# Side-chain swaps in an antibody Fv against a DUF6924 protein

The target was a DUF6924 domain-containing protein from Actinomycetes: MTTLPSSPVLVRTWFGDDDAWAALAEEARTPSEDGFLAHLSLVDDRAFEGMDADALRAKQTAGPIVSFLADETTLTSAEHPVLAVWVLPRADGGFRPFRVLPAHLWSVENNINLANMDWADFTTSTGEDGVFRGF

The starting binder was an antibody Fv: VH: QVQLQQPGAELVKPGASVKLSCKASGYTSNRYVSNWVKQRPGQGLEWIGNIHPLAGYTHYNEKFKNKATLTVDTSSSTAYMQLSSLTSDDSAVYYCANSRKYVAYWGQGTLVTVSA VL: DIVMTQAAPSVPVTPGESVSISCRSSKSLPPFPGFSYVYWFLQRPGQSPQLLIYRASTRASGVPDRFSGSGSGTAFTLRISRVEAEDVGVYYCLQVNEVPLTFGAGTKLELK

Predicted starting complex, target first:
Amino acid sequence: MTTLPSSPVLVRTWFGDDDAWAALAEEARTPSEDGFLAHLSLVDDRAFEGMDADALRAKQTAGPIVSFLADETTLTSAEHPVLAVWVLPRADGGFRPFRVLPAHLWSVENNINLANMDWADFTTSTGEDGVFRGF
Amino acid sequence: QVQLQQPGAELVKPGASVKLSCKASGYTSNRYVSNWVKQRPGQGLEWIGNIHPLAGYTHYNEKFKNKATLTVDTSSSTAYMQLSSLTSDDSAVYYCANSRKYVAYWGQGTLVTVSA
Amino acid sequence: DIVMTQAAPSVPVTPGESVSISCRSSKSLPPFPGFSYVYWFLQRPGQSPQLLIYRASTRASGVPDRFSGSGSGTAFTLRISRVEAEDVGVYYCLQVNEVPLTFGAGTKLELK
């Protein structure tokens, strides 16, 4: 419980609504129309309640490039905007996280962890509210 | 200029292991994913897996999951692939290739020959 | 696994002709934005592969403009205008959309 998998994760950090988490988990396990899926370990453990991006980075120093948090904003918003976090260590800190809809988790996870795209390819494609809803 | 240097050949016995190297020079290799590719004589290209040098994060083709182990040594800018339990089916040229977005650099390949 | 099919194992050509080499994926490859992660490589006899085209249609640095790539969804094409003797070799497509990364079986370009 003090460690996370070395694979990409979606970590539940807010425990106020179990039905919202269950709905998000189902969305995250659902492939796109073309059959693409984010390869995520879903983590539902109260030990991570309140975890933020900095804490996630501290736990995944030898793992993927991007992982994800489901926080209060995620689980209380109808669209379930998941927080995408650059977890690869950097000397000057990390990239600023952005929000992604569950239907597009596959695009962020696949393309970042395969090094097909940079963080800026996604952050320049978010809406005015900072949410990535696809290209 | 970017170069990926691989030994030209390795002669090994069945059942042994071999560790192939791929040394990068001419750029900051910590941003490039190192890929490994197999090509049997007269045959096509088959992707084995890749490794991200900073994270150590790997992806494997399931066919090679129990055959190949990918590692990196960031201090020497060298990626490694260990092939275990060698058989004649493992006789091939093994390429390393580094890629990020739109750049792909290939080594010259290492010919591995598995012979009694 | 995504299967990349190059239906023609070889294509005979006369120098100066234009040719097209096809590659089809078993799964529709989504555009991002306006491109797919399909790569084309040339392997000349005795050499390692060389990148020609990335993201379906973008020519790699130093590649002559007689090489072009096109396609989306499941169908991708490499076109070579005015084929030269140095263009002989085996052409491979590769998809980089999901693990495992998969090559086509290759198409050999041969002079008549």

Numbering runs sequentially along each chain. Binder residues are marked VH or VL, and unmarked residues belong to the target.

The site centred on a stretch of helix and loop from Trp106 to Ser125. Its acidic residues Asp118 and Asp121 faced CDR-H3, while CDR-H2 lay against Ile65, Leu88 and Leu114. The VL loops gathered around Phe36 and reached Trp106, Met117 and Phe135.

All structures and effects on binding were computed, not measured, and reflect how a structure prediction model judged the interface. Each step was made on the best design so far, called the parent, and compared with it.

## Step 1: VH L54N + VL S28T + VL L29F

These three swaps ranked far lower than the parent. VH Leu54 had rested against Leu88, while VL Ser28 and VL Leu29 had only grazed the Phe36 loop. The variant could not be placed reliably on the target, so its contacts were unknown and no single swap could be blamed. The starting design remained the parent.

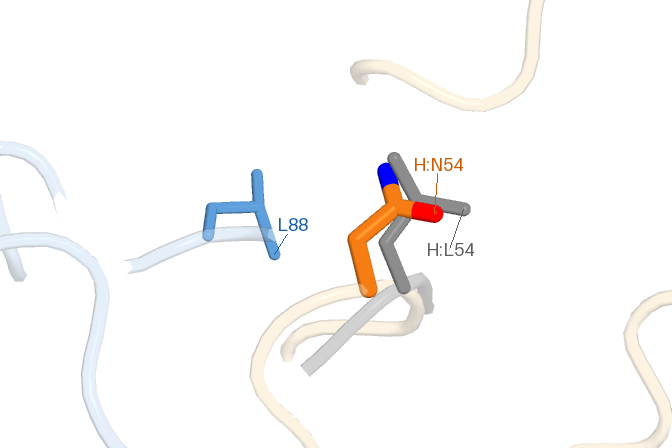
VH L54N near Leu88, overlaid on the parent's pose, with the old side chain in gray, the new one in orange and target residues in blue. Throughout, dashed lines are the polar contacts of just the one model drawn; the text follows the consensus of the predictions, so the two can differ.

## Step 2: VL V99D

VL V99D made the modelled interaction much weaker and was dropped. The valine, in CDR-L3, had lightly brushed Leu114, and the aspartate variant gave no dependable bound structure. A carboxylate is costly to remove from water, and a leucine neighbour offers nothing in return, which may explain the loss.

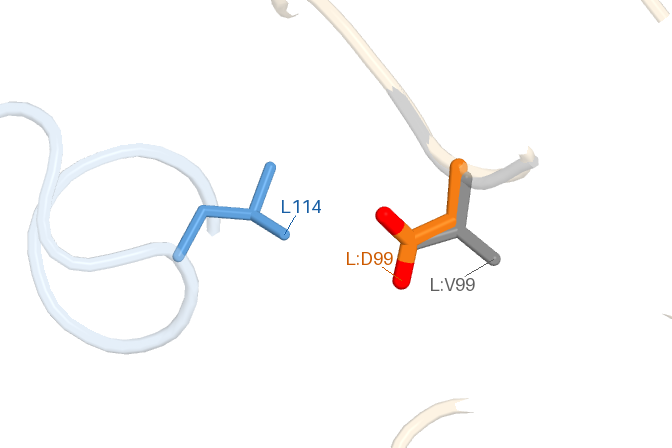
VL V99D beside Leu114, overlaid on the parent's pose.

## Step 3: VL P33K

VL P33K was predicted to improve binding greatly. The proline, in CDR-L1, had made no consistent contact, whereas the lysine lay against Asp121 and Phe135 and formed a salt bridge with Asp121. Nearby, VL Phe32 gained contact with Asn111, and VL Phe35 left Met117.

Lysine carries a positive charge at the end of a hydrocarbon chain, which probably suited a spot where an acid adjoins an aromatic ring. This variant became the parent.

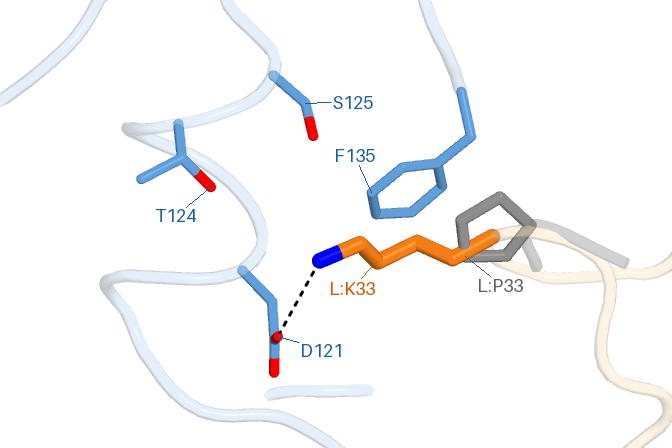
VL P33K with Asp121, Thr124, Ser125 and Phe135.

## Step 4: VH L54F

With VH L54F, the ranking stayed about the same. The phenylalanine, in CDR-H2, gave up the leucine's packing against Leu88 and only skimmed Pro89, while VL Lys27 lost contact with Asp34. Neither lost contact therefore seemed essential. The parent was retained.

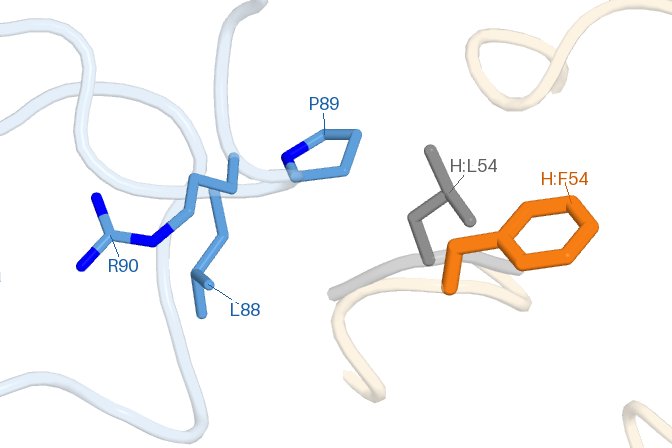
VH L54F with Leu88, Pro89 and Arg90.

## Step 5: VH L54I + VL K33R + VL E98Q

This combination ranked lower and was set aside. VH Ile54 still touched Leu88. VL Arg33 kept the lysine's packing and salt bridge and added a hydrogen bond to Thr124. VL Gln98 stayed on Phe36 and gained a hydrogen bond to the Leu37 backbone.

Elsewhere, VL Lys27 lost its packing against Asp34 and Phe36. That may have contributed, but the contacts did not single out a responsible swap. Extra hydrogen bonds were no guarantee of a higher rank.

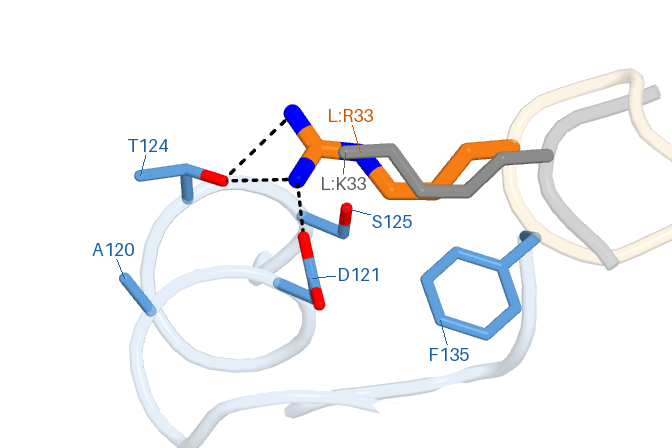
VL K33R with Ala120, Asp121, Thr124, Ser125 and Phe135.

## Step 6: VL V99E

VL V99E was predicted to impair binding severely and was discarded. The glutamate still touched Leu114, as the valine did in this parent, but CDR-H2 lost contacts: VH Leu54 with Leu88, VH Tyr57 with Asn113, and VH His59 with Leu114. Both acids had now fared badly here, suggesting that negative charge beside Leu114 was the problem, whatever the side chain's length.

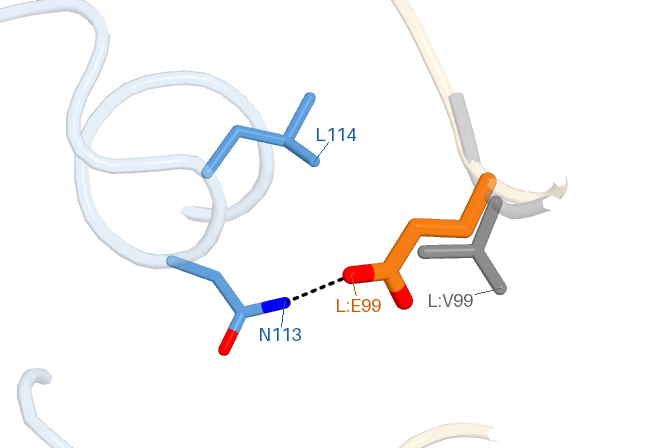
VL V99E beside Asn113 and Leu114.

## Step 7: VH H52N

The modelled interaction became much weaker with VH H52N, so the parent stood. Both histidine and asparagine packed against Ile65 from CDR-H2, and the contacts did not explain the drop. One possibility is that a small polar amide made a poor partner for this hydrophobic surface.

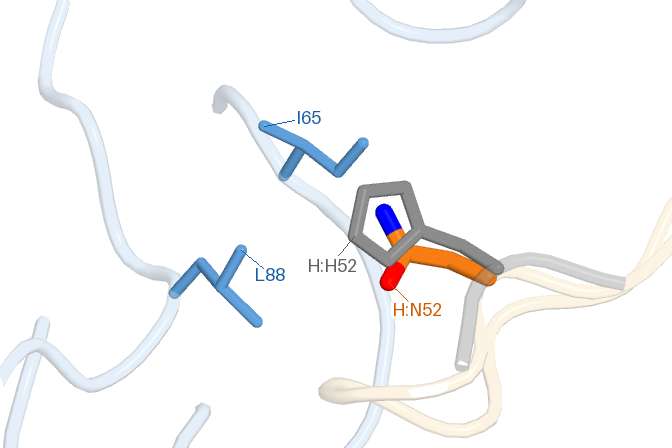
VH H52N with Ile65 and Leu88.

## Step 8: VL E98Q

On its own, VL E98Q left predicted binding essentially unchanged and was not kept. The glutamine, in CDR-L3, preserved the Phe36 contact, reached His39 and hydrogen-bonded to the Leu37 backbone, while VL Lys27 lost Asp34. The negative charge thus appeared dispensable. The decline in step 5 more likely came from one of the other swaps or from the combination.

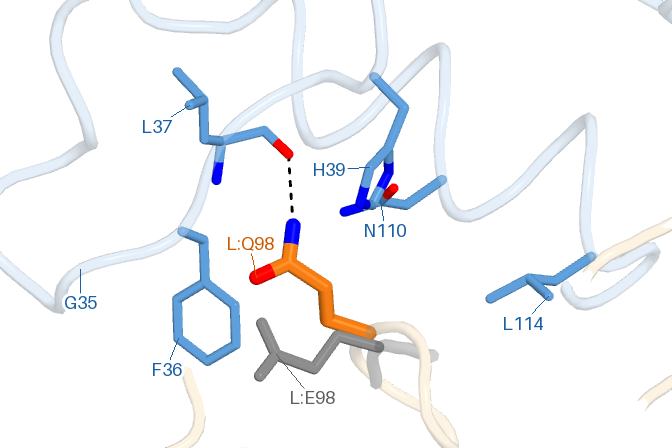
VL E98Q with nearby residues including Phe36, Leu37 and His39.

## Step 9: VH L54H

VH L54H ranked lower and was not adopted. The histidine made only glancing contact with Leu88, where the leucine had packed. VH His52 gained a hydrogen bond to the Asn113 backbone, and VL Lys27 again lost Asp34. Since phenylalanine had left Leu88 without penalty, histidine's greater polarity was a likelier cause than the reduced packing alone.

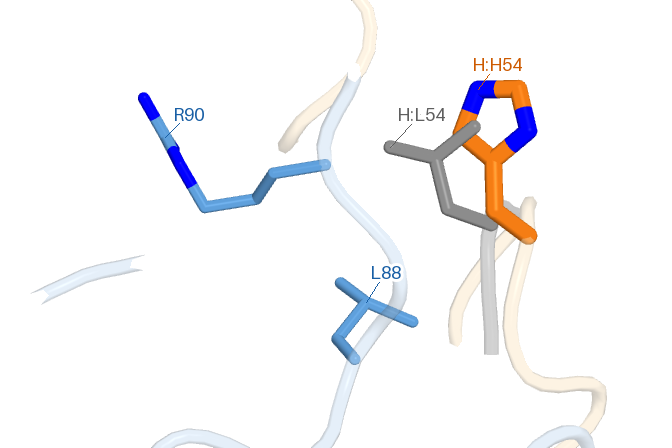
VH L54H near Leu88 and Arg90.

## Step 10: VL K33G

VL K33G sharply weakened the modelled interaction. Glycine removed the side chain that had paired with Asp121 and leaned on Phe135, and no trustworthy pose emerged. The result supported the importance of the lysine itself, although glycine may also have made the loop too flexible. VL Lys33 stayed.

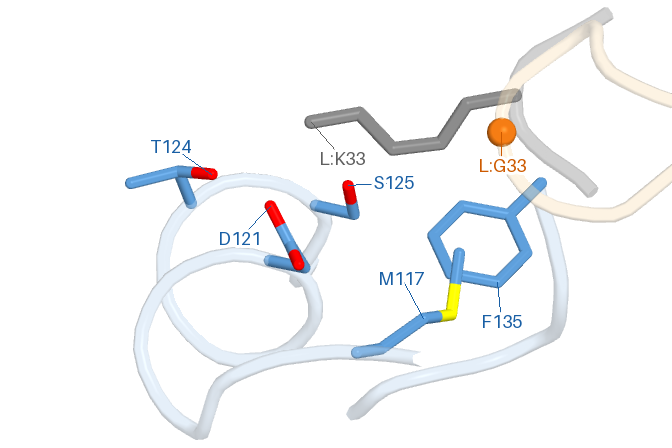
VL K33G with Met117, Asp121, Thr124, Ser125 and Phe135.

## Step 11: VL N97L

VL N97L ranked higher and became the parent. Like the asparagine, this CDR-L3 leucine packed against Phe36, but its backbone also formed a hydrogen bond to Asn110. VL Phe32 exchanged its contact with Asn111 for one with Ser107. A nonpolar side chain probably matched the Phe36 ring better and may have settled the backbone into a position suited to hydrogen bonding.

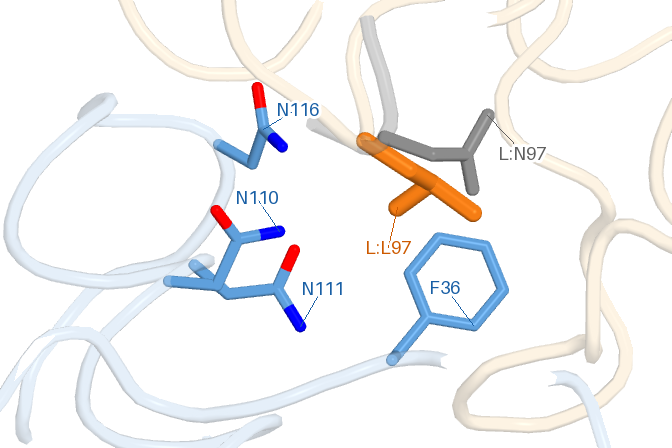
VL N97L with Phe36, Asn110, Asn111 and Asn116.

## Step 12: VH H52V

VH H52V made no appreciable difference to the ranking, and the histidine was retained. Valine packed against Ile65 as histidine had, so a ring did not seem necessary. Small size was therefore a less likely explanation for step 7 than the amide's poor match to Ile65, though the two swaps had different parents.

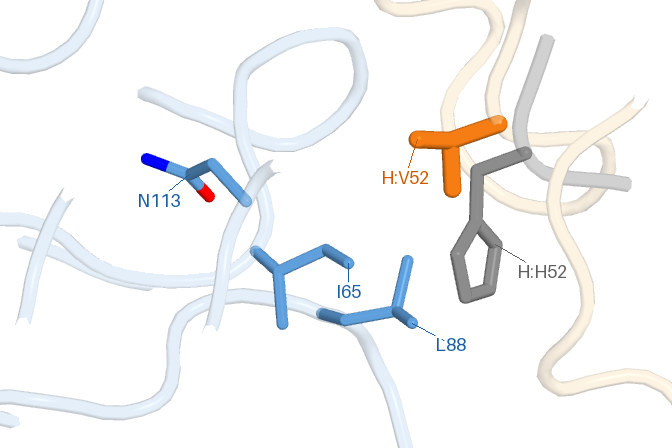
VH H52V with Ile65, Leu88 and Asn113.

## Step 13: VH V33M + VH R100Y + VL F32L

Together, these swaps were predicted to improve binding, and all three were carried forward. In CDR-H1, VH Met33 kept the valine's contact with Ala115 and extended to Leu114. In CDR-H3, VH Tyr100 replaced the arginine's salt bridge to Asp118 with a hydrogen bond and packing against the same residue. VL Leu32 retained the phenylalanine's contacts with Trp106, Met117 and Phe135 but lost Ser107. Elsewhere, VL Pro30 gained Asp34 and VH Ala55 lost Leu88.

Fuller packing around Leu114 and Asp118 was a plausible explanation, but no swap was tested alone, so the credit belonged to the set.

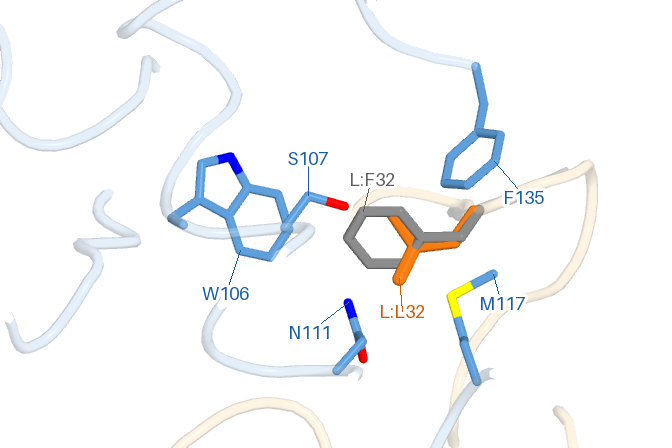
VL F32L with Trp106, Ser107, Asn111, Met117 and Phe135.

## Step 14: VL V99I

The modelled interaction held about steady with VL V99I, which was not kept. Isoleucine rested on Leu114 as valine had. Meanwhile, VL Leu32 lost Trp106, and VH Arg31 came close to the similarly charged Arg90. In contrast to the two acids, a slightly larger hydrocarbon was tolerated, consistent with a preference for nonpolar side chains here.

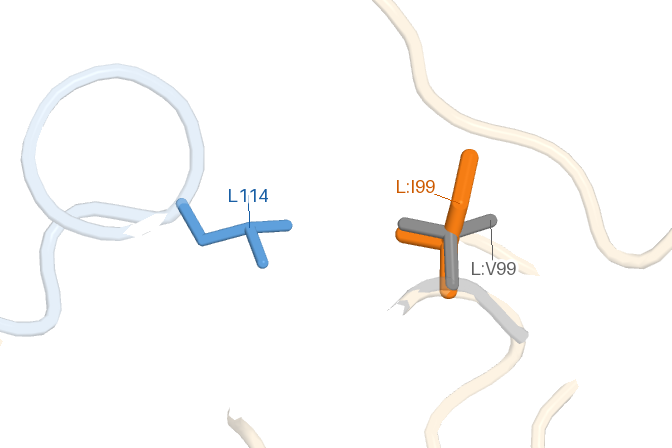
VL V99I beside Leu114.

## Step 15: VH R31D + VL F35N + VL T58N

This trio ranked about level with the parent and did not replace it. VH Arg31, in CDR-H1, had formed a salt bridge with Asp118, whereas the aspartate only brushed Arg90 and Ala115. VL positions 35 and 58, in CDR-L1 and CDR-L2, made no lasting contact before or after. The salt bridge looked expendable, although the accompanying swaps could have masked a cost.

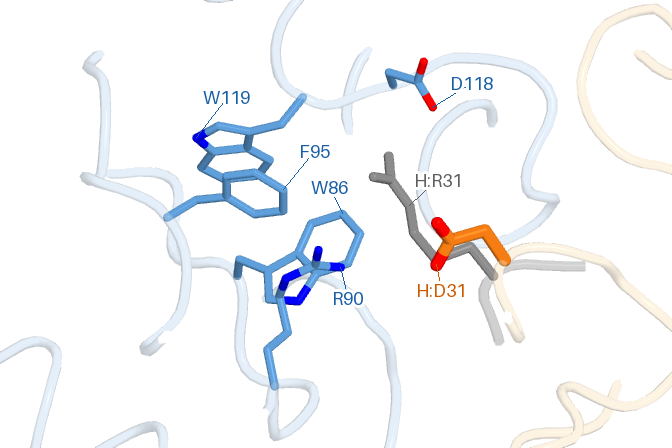
VH R31D with Trp86, Arg90, Phe95, Asp118 and Trp119.

## Step 16: VL L101I

Predicted binding was much the same after VL L101I, and the parent was kept. Both isomers sat in CDR-L3 at the edge of contact with Leu114, so moving the side-chain branch probably changed little. VL Leu32 again lost Trp106 with no evident penalty.

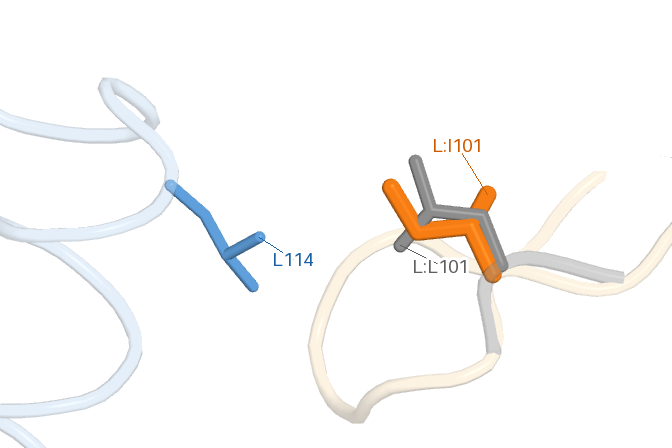
VL L101I near Leu114.

## Step 17: VH R31K

VH R31K ranked roughly alongside the parent and was not taken forward. The lysine kept the positive charge but lost the salt bridge to Asp118 and merely grazed Ala115. VL Leu32 also parted from Trp106. This single swap supported the view that the bridge added little, perhaps because VH Tyr100 and VH Lys101 already engaged Asp118.

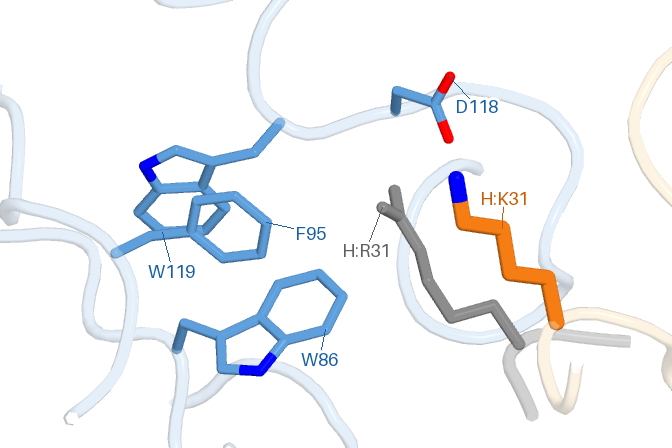
VH R31K with Trp86, Phe95, Asp118 and Trp119.

## The resulting design

The best design overall came from step 13: VH: QVQLQQPGAELVKPGASVKLSCKASGYTSNRYMSNWVKQRPGQGLEWIGNIHPLAGYTHYNEKFKNKATLTVDTSSSTAYMQLSSLTSDDSAVYYCANSYKYVAYWGQGTLVTVSA VL: DIVMTQAAPSVPVTPGESVSISCRSSKSLPPLKGFSYVYWFLQRPGQSPQLLIYRASTRASGVPDRFSGSGSGTAFTLRISRVEAEDVGVYYCLQVLEVPLTFGAGTKLELK

It carried VH V33M + VH R100Y + VL F32L + VL P33K + VL N97L. It ranked far higher than the start, and its interface was predicted with confidence.

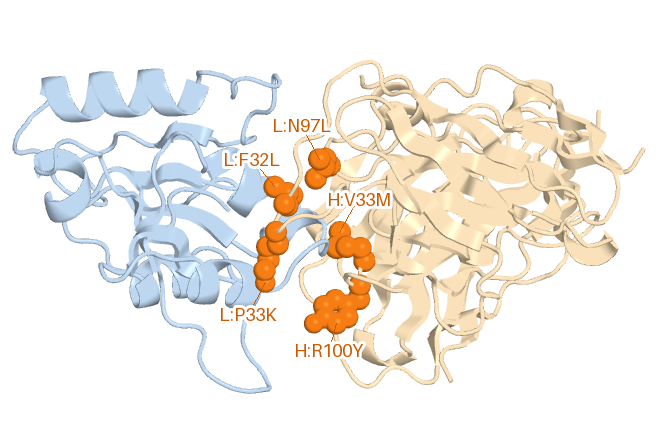
The final complex, with the target in pale blue, the binder in pale orange and side chains that differ from the start as orange spheres.

## What this target wants from a binder

The predictions most clearly favored lysine at VL 33, where it paired with Asp121 and packed against Met117 and Phe135. They also favored leucine at VL 97 against Phe36, a ring further surrounded by VL Ile2, VL Lys27, VL Pro30 and VL Glu98. Methionine at VH 33, tyrosine at VH 100 and leucine at VL 32 were favored as a group, contacting Leu114, Asp118 and the Trp106 patch respectively.

Several unchanged residues also carried the modelled interface, though their preferences went untested. VH Lys101 bridged Asp118 and Asp121, VH Tyr57 and VH His59 packed around Asn113, and VL Tyr37 and the backbone of VL Val96 engaged Asn116.

The predictions accepted valine or isoleucine at VL 99, histidine or valine at VH 52, and leucine or phenylalanine at VH 54, with further latitude at VH 31, VL 98 and VL 101. They disfavored glycine or proline at VL 33, asparagine at VH 52, histidine at VH 54, and either acid at VL 99 beside Leu114.